Q: What is the target, and where does the antibody sit on it?

A: It is a NIPSNAP domain-containing protein, and the site is a mostly helical surface with adjoining loops. All structures and outcomes here are computed, with nothing measured in an assay.

Q: The target sequence is: MLVEQRTYWLKPGSVSTFLSLYEAEGLAIQAGALGRLLGYYFSETGDLNRVIQLWGFDSFEDRTRRKAILSGNPQWKSFVGRAGSMIERQSTELLTPAPFSPVS

The starting antibody Fv is: VH: QVQLVQSGAEVKKPGASVKVSCKAFGYTFTDYYIHWVRQAPGQGLEWVGWINPRRDRTRYAQKFQGRVTMTRDTSISTAYMELSRLRSDDTAVYYCARGTRVYFTRLQSWGQGTMVTVSS VL: DIQMTQSPSSVSASVGDRVTIACQASQYIYDFLNWYQQRPGKAPQLLIYAASRLQSGVPSRFSGSGSGTDFTLTINSLQPEDFATYYCQQYYSLTWTFGGGTKLEIK

Backbone model:
Amino acid sequence: MLVEQRTYWLKPGSVSTFLSLYEAEGLAIQAGALGRLLGYYFSETGDLNRVIQLWGFDSFEDRTRRKAILSGNPQWKSFVGRAGSMIERQSTELLTPAPFSPVS
Amino acid sequence: QVQLVQSGAEVKKPGASVKVSCKAFGYTFTDYYIHWVRQAPGQGLEWVGWINPRRDRTRYAQKFQGRVTMTRDTSISTAYMELSRLRSDDTAVYYCARGTRVYFTRLQSWGQGTMVTVSS
Amino acid sequence: DIQMTQSPSSVSASVGDRVTIACQASQYIYDFLNWYQQRPGKAPQLLIYAASRLQSGVPSRFSGSGSGTDFTLTINSLQPEDFATYYCQQYYSLTWTFGGGTKLEIK
């Protein structure tokens, strides 16, 4: 399994608003397209106002295909148009689970 | 075993409200969305909406906006659907069903259904 | 909303027959399609998800195929317990919709 960690740095004070909008308009679409949500978090300490997501894929090719499905969804585009102004910075990292990871 | 047990049949007059309950067993109630689906006699299935029991968040099909309210009581692992200003075409069996946490894509476990009859 | 059109609305077949049920979406939905079986007087049960994946405990005589707008449910050797109504359902959009159903009657 390939794991993608996505991090958003949100505008201060917008985490609750972002999470509400995401649950209403983005979550089902993104989870349906990407297939395997492993975890979704927001920061309690450190760099505040972060949202951290973990997504599982069968392979890099699987990730490429599923990302294309997501980006082509009109309701996802609408969500991004509404939510994007709250995101100041984002990053993505591809990870391989360790053999002892509960998720592999 | 995952089980959803619904409240009993209801007979209502037009203009009244009905509140159907759905009690969950065999899993952590707050980890899964509950969907409501209805079926008029001799007709197909119609999605009404969902509730996230953890945060009391909902989404309703546009047809039911303004008439449906979905709530829950996490202390007794129970979801509710209330439909107001009832009409005769609201006569249906109302099902609750559990979705999947990782995939908000399918309904794996269904309640037995609650018949709601709206007649004058 | 995405409209789901099933055909035929009903079909009669004999035990052992191969039966095919069609479902068409009003727009492209990739493989974001489920099939449910509803026996008379019972709640629906999930049969197939993601267009072609069998739910745990579903007999291998059931199969699903298709992507995009056109989908098919096939029963390969109809059994008496397969007397039911079958519904397709899309989950590509935030508003879920079902097909009108196909009633399967066993001769």
């Amino acid at each position: 399994m390939l794991v993608e960690q996505r991090t958003y740095w949100l505008k201060p004070g917008s985490v609750s608003t972002f999470l509400s909008l995401y649950e209403a308009e983005g979550l089902a679409i993104q989870a349906g397209a990407l297939g395997r949500l492993l975890g979704y978090y927001f920061s309690e300490t450190g760099d505040l106002n972060r949202v951290i997501q973990l997504w599982g894929f069968d392979s890099f090719e699987d990730r490429t295909r599923r990302k294309a499905i997501l980006s082509g969804n009109p309701q996802w585009k609408s969500f991004v148009g509404r939510a994007g102004s709250m995101i100041e910075r984002q990053s993505t990292e591809l990870l391989t689970p360790a053999p002892f990871s509960p998720v592999s | 075993q995952v089980q959803l047990v619904q409240s009993g049949a209801e007979v209502k007059k037009p203009g009244a409200s009905v509140k159907v309950s759905c009690k969950a067993f065999g899993y952590t109630f707050t980890d899964y969305y509950i969907h409501w689906v209805r079926q008029a006699p001799g007709q197909g299935l119609e999605w009404v909406g969902w509730i996230n029991p953890r945060r009391d968040r909902t989404r309703y099909a546009q047809k039911f906006q303004g008439r449906v309210t979905m709530t829950r009581d996490t202390s007794i692992s129970t979801a509710y659907m209330e439909l107001s200003r009832l009409r005769s075409d609201d006569t249906a069996v109302y099902y609750c069903a559990r979705g999947t946490r990782v995939y908000f894509t399918r309904l794996q476990s269904w309640g037995q259904g609650t018949m709601v009859t709206v007649s004058s | 909303d995405i409209q789901m059109t099933q055909s035929p609305s009903s079909v009669s077949a004999s035990v052992g027959d191969r039966v095919t049920i069609a479902c068409q979406a009003s727009q492209y939905i990739y493989d974001f399609l489920n099939w449910y079986q509803q026996r008379p007087g019972k709640a629906p049960q999930l049969l197939i998800y993601a267009a072609s994946r069998l739910q745990s405990g579903v007999p291998s005589r059931f199969s699903g195929s298709g992507s995009g707008t056109d989908f098919t449910l096939t029963i390969n050797s109809l059994q008496p317990e397969d007397f039911a109504t079958y519904y397709c359902q899309q989950y590509y959009s935030l508003t879920w919709t079902f097909g009108g159903g196909t009633k399967l009657e066993i001769k």

Numbering runs sequentially along each chain, and the baseline is the best design so far. How does heavy-chain T105I + light-chain L94K fare?

A: It scores far below the baseline. Heavy-chain T105 only grazes target G32, while light-chain L94 rests against target E25, I29 and Q75. Lysine may suit that partly nonpolar patch poorly, but the variant has no reliable pose, and neither replacement can be blamed alone.

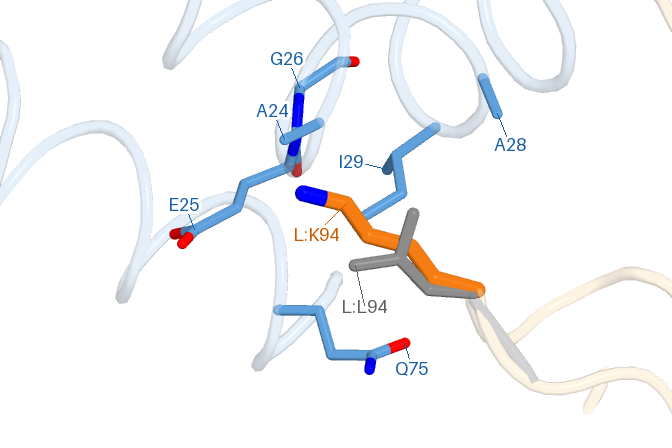
Light-chain L94K is overlaid on the earlier pose near target E25, I29 and Q75, with the old side chain gray, the new orange and the target blue. Only one of the repeated predictions is pictured each time, with dashes for its possible hydrogen bonds; the text goes by what most predictions agree on, which may be fewer bonds.

Q: What about heavy-chain W50H?

A: This also scores far below the baseline. The tryptophan hardly reaches target E23, so its contacts don't explain the drop, and the variant cannot be placed confidently. The large ring may support neighboring binding loops.

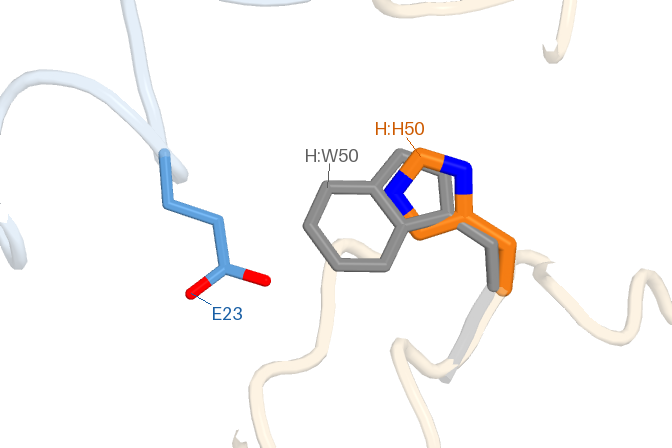
Heavy-chain W50H is overlaid on the earlier pose beside target E23.

Q: And heavy-chain R57Q + Y103S?

A: The pair scores far below the baseline. Heavy-chain R57 hydrogen-bonds to target S20 and lies against E23, while heavy-chain Y103 covers target G35 and R36 and bonds to the G35 backbone. Shorter side chains could weaken either patch, but no dependable pose shows which.

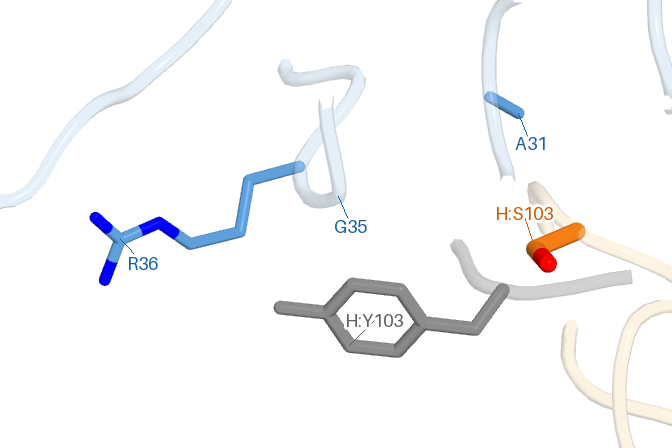
Heavy-chain Y103S is shown with target A31, G35 and R36.

Q: Does light-chain S93T change anything?

A: It scores about level with the baseline, so serine stays. Threonine's extra methyl group comes with closer contact to target Q75, which serine only brushes, but no predicted benefit follows.

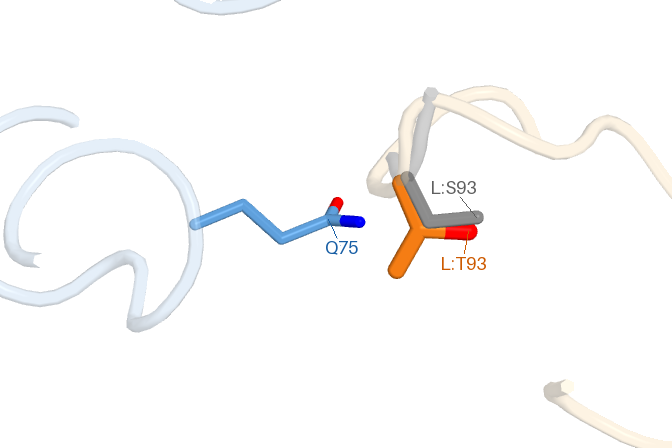
Light-chain S93T appears beside target Q75.

Q: What happens with heavy-chain V102E + light-chain F32E?

A: This variant scores far above the baseline and takes its place. In CDR-H3, heavy-chain V102 contacts only target L37, whereas glutamate lies along R36, L37 and L38 and makes a backbone-to-backbone hydrogen bond with L37. In CDR-L1, light-chain E32 keeps phenylalanine's contacts with target G32, A33 and I69 and adds a hydrogen bond to the A33 backbone.

Salt bridges also form from light-chain D31 to target R65 and from light-chain R53 to target D58. Acidic side chains plausibly suit this arginine-bearing surface, though the credit belongs to the pair.

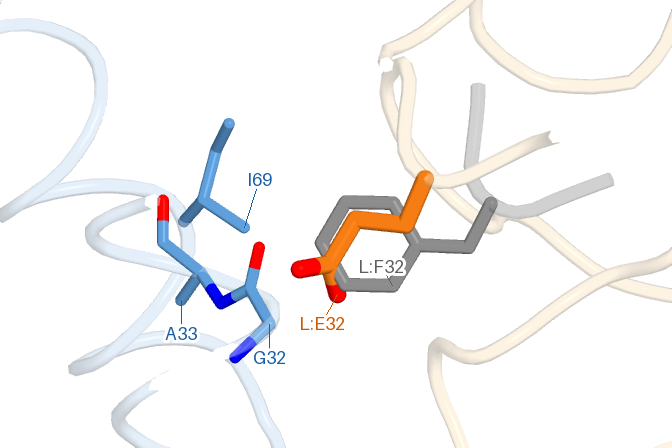
Light-chain F32E is shown with target G32, A33 and I69.

Q: From there, how does heavy-chain R101P + E102S do?

A: It scores far below the baseline. Heavy-chain R101 only skims target L37, but heavy-chain E102 runs along target R36 through L38. Proline could constrain the loop, and serine offers less contact surface; without a trustworthy pose, the cause stays open.

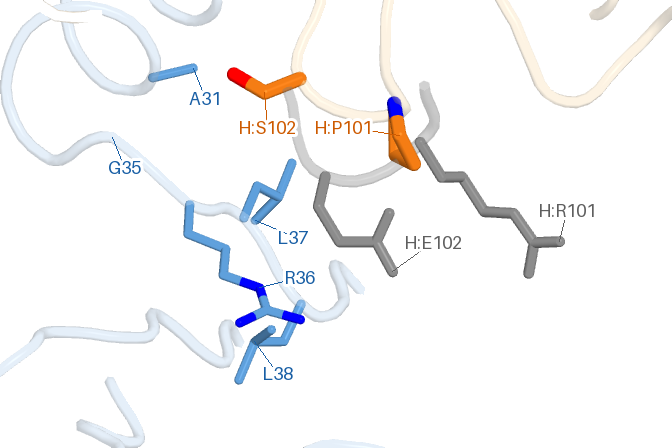
Heavy-chain R101P + E102S is overlaid on the earlier pose near target R36, L37 and L38.

Q: What does heavy-chain Y32D do?

A: It scores above the baseline and is carried forward. Neither residue at this CDR-H1 position steadily touches the target. Neighboring heavy-chain Y33 gains contact with target L27, while other contacts disappear, including the bond from light-chain E32 to target A33. The benefit may be indirect, as the contacts don't clearly explain it.

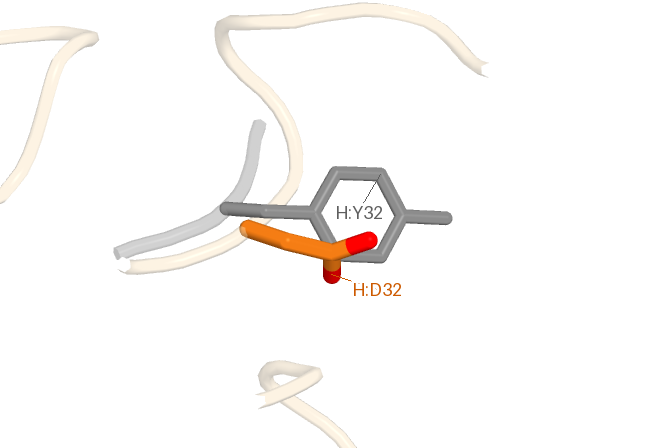
Heavy-chain Y32D is shown with no target residue close enough to draw.

Q: And heavy-chain R57Q by itself?

A: Alone, it scores far below the baseline. Glutamine still hydrogen-bonds to target S20 and adds bonds to the S20 and A24 backbones. However, heavy-chain Y33 trades its bond to target E23's side chain for one to the backbone, and heavy-chain W50 and F104 lose contact with target E23 and A28, respectively. Arginine's positive charge probably helps organize this acidic patch, in a way extra neutral bonds cannot replace.

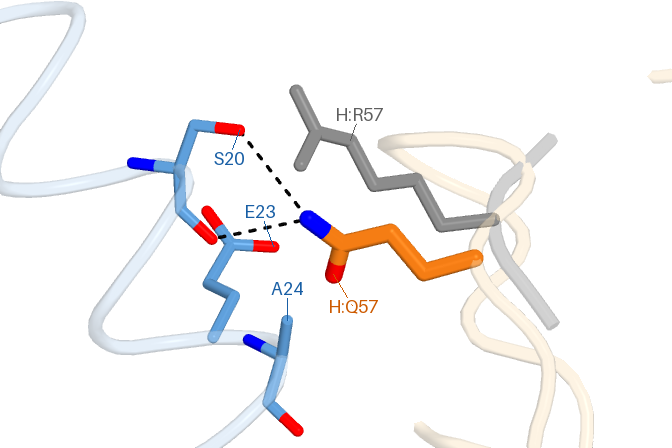
Heavy-chain R57Q is shown near target S20, E23 and A24, with the old binder overlaid on the new pose.

Q: What about heavy-chain R101P alone?

A: The variant roughly ties the baseline and is not kept. Both residues make only glancing contact with target L37, and the loop appears to tolerate proline here.

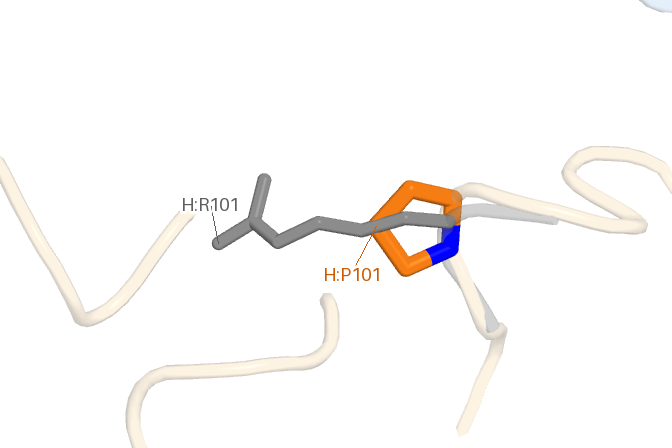
Heavy-chain R101P appears with no target residue in drawing range.

Q: How does heavy-chain R59A compare?

A: It scores about even with the baseline, and arginine stays. Alanine gives up a hydrogen bond to the backbone of target A24, suggesting that this bond contributes little.

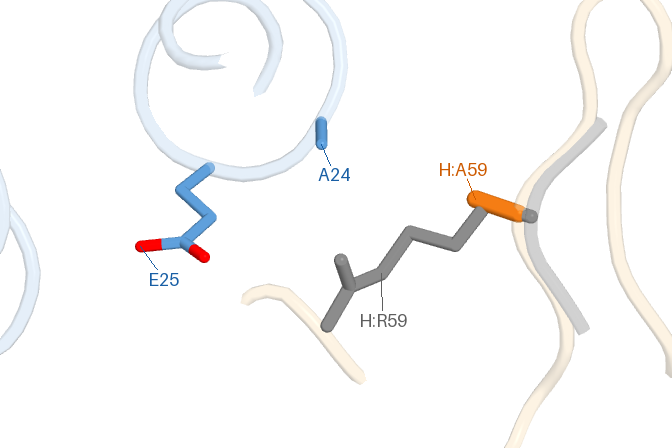
Heavy-chain R59A is shown near target A24 and E25.

Q: And light-chain R53Y?

A: That replacement scores below the baseline. The CDR-L2 arginine forms a salt bridge with target D58, whereas neutral tyrosine merely brushes D58 and R65. Losing the charge pair is a likely cause, though light-chain D31 also loses a salt bridge to target R66, and heavy-chain R57 its bond to target S20.

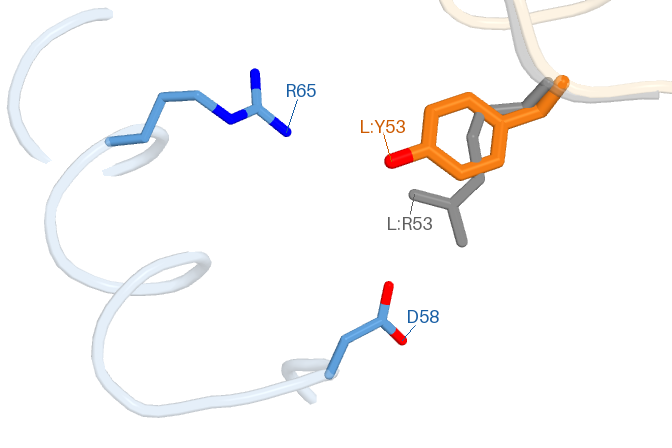
Light-chain R53Y appears with target D58 and R65.

Q: What comes of light-chain T95P?

A: It scores above the baseline and becomes the new one. Neither residue holds a steady target contact, but adjacent light-chain L94 now meets target A28 instead of E25 and I29, and light-chain E32 loses contact with target I69. Proline restricts the backbone, so it may hold CDR-L3 in a favorable shape.

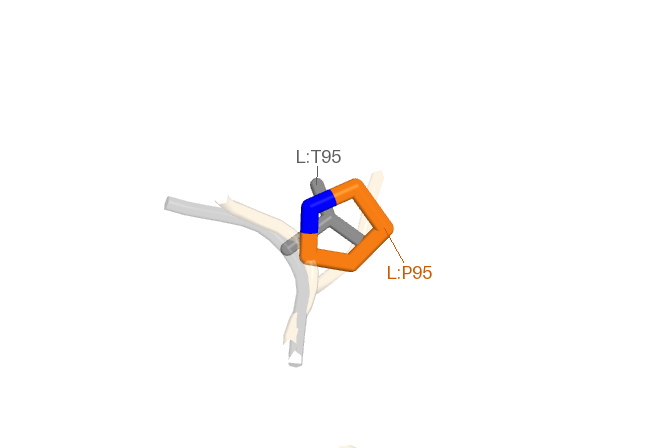
Light-chain T95P is shown with no target residue near enough to include.

Q: How does heavy-chain E102S fare on its own?

A: Serine scores below the baseline. It keeps the backbone pairing with target L37 and adds another hydrogen bond there, but gives up glutamate's packing and salt bridge with target R36. Heavy-chain R57 also loses its bond to target S20. Glutamate's reach and charge seem worth more than the added bond.

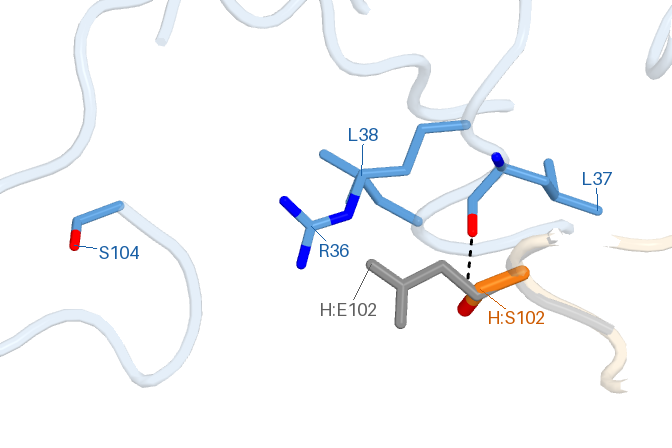
Heavy-chain E102S is shown with target R36, L37 and L38.

Q: What about light-chain S93D?

A: It scores below the baseline. Serine now hydrogen-bonds to target Q75; aspartate only rests against Q75 and bonds to target N73 instead. Given threonine's earlier tie, a neutral hydroxyl may suit these amides better than a charge does.

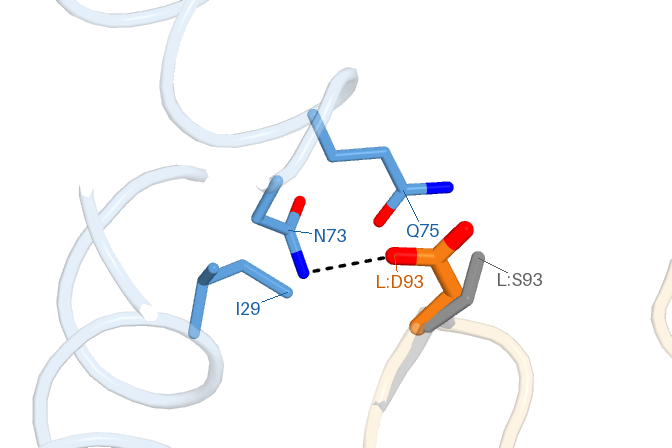
Light-chain S93D appears near target I29, N73 and Q75.

Q: And heavy-chain Y103W?

A: It scores on a par with the baseline, so tyrosine remains. Tryptophan loses the hydrogen bond to target R36 but still lies against it and also touches G35. Either aromatic ring seems adequate.

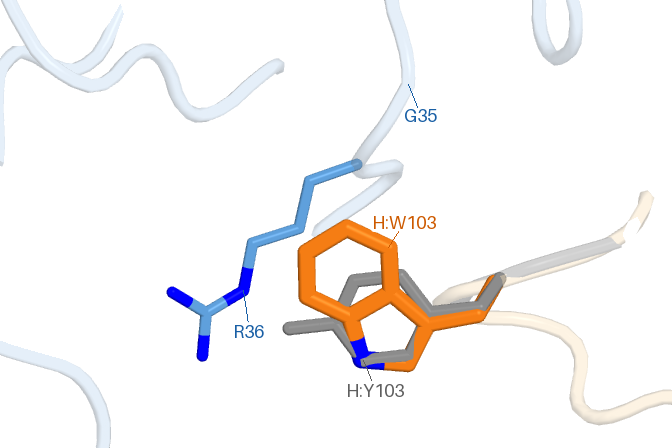
Heavy-chain Y103W is shown beside target G35 and R36.

Q: Which design ranks highest overall?

A: The one carrying heavy-chain Y32D + V102E and light-chain F32E + T95P. It scores far above the start and has a confidently predicted interface.

Its sequence is: VH: QVQLVQSGAEVKKPGASVKVSCKAFGYTFTDDYIHWVRQAPGQGLEWVGWINPRRDRTRYAQKFQGRVTMTRDTSISTAYMELSRLRSDDTAVYYCARGTREYFTRLQSWGQGTMVTVSS VL: DIQMTQSPSSVSASVGDRVTIACQASQYIYDELNWYQQRPGKAPQLLIYAASRLQSGVPSRFSGSGSGTDFTLTINSLQPEDFATYYCQQYYSLPWTFGGGTKLEIK

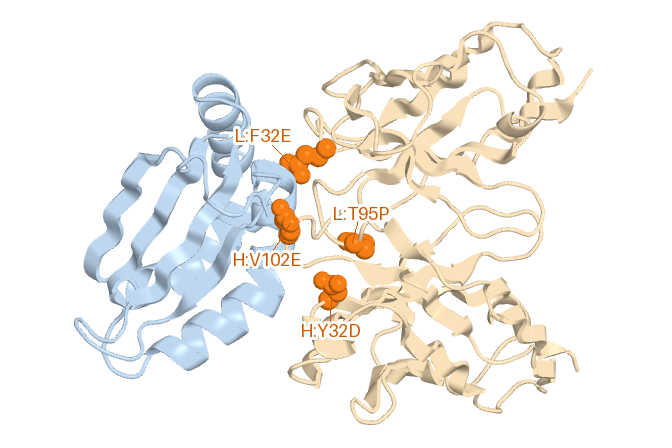
The final complex shows the target in pale blue and the binder in pale orange, with side chains changed from the start as orange spheres.

Q: What does this target want from a binder?

A: The predictions favor matched charges: heavy-chain E102 against target R36, light-chain D31 against target R65, and light-chain R53 against target D58. Around target S20 and E23, they favor heavy-chain R57, supported by hydrogen bonds from heavy-chain Y33 and N52.

Nonpolar heavy-chain F104 and light-chain L94 cover the target's L27 and A28 patch, while an aromatic at heavy-chain 103 meets target R36 and a small hydroxyl side chain at light-chain 93 meets target Q75. Away from direct contact, heavy-chain D32 and light-chain P95 are favored; light-chain E32 is supported only as part of a pair.

Heavy-chain R59 and R101 look more flexible in their requirements. For predicted binding, avoid heavy-chain W50H, a negative charge at light-chain 93, and removing the charges at heavy-chain 57 and 102 or light-chain 53, even when the replacement adds hydrogen bonds.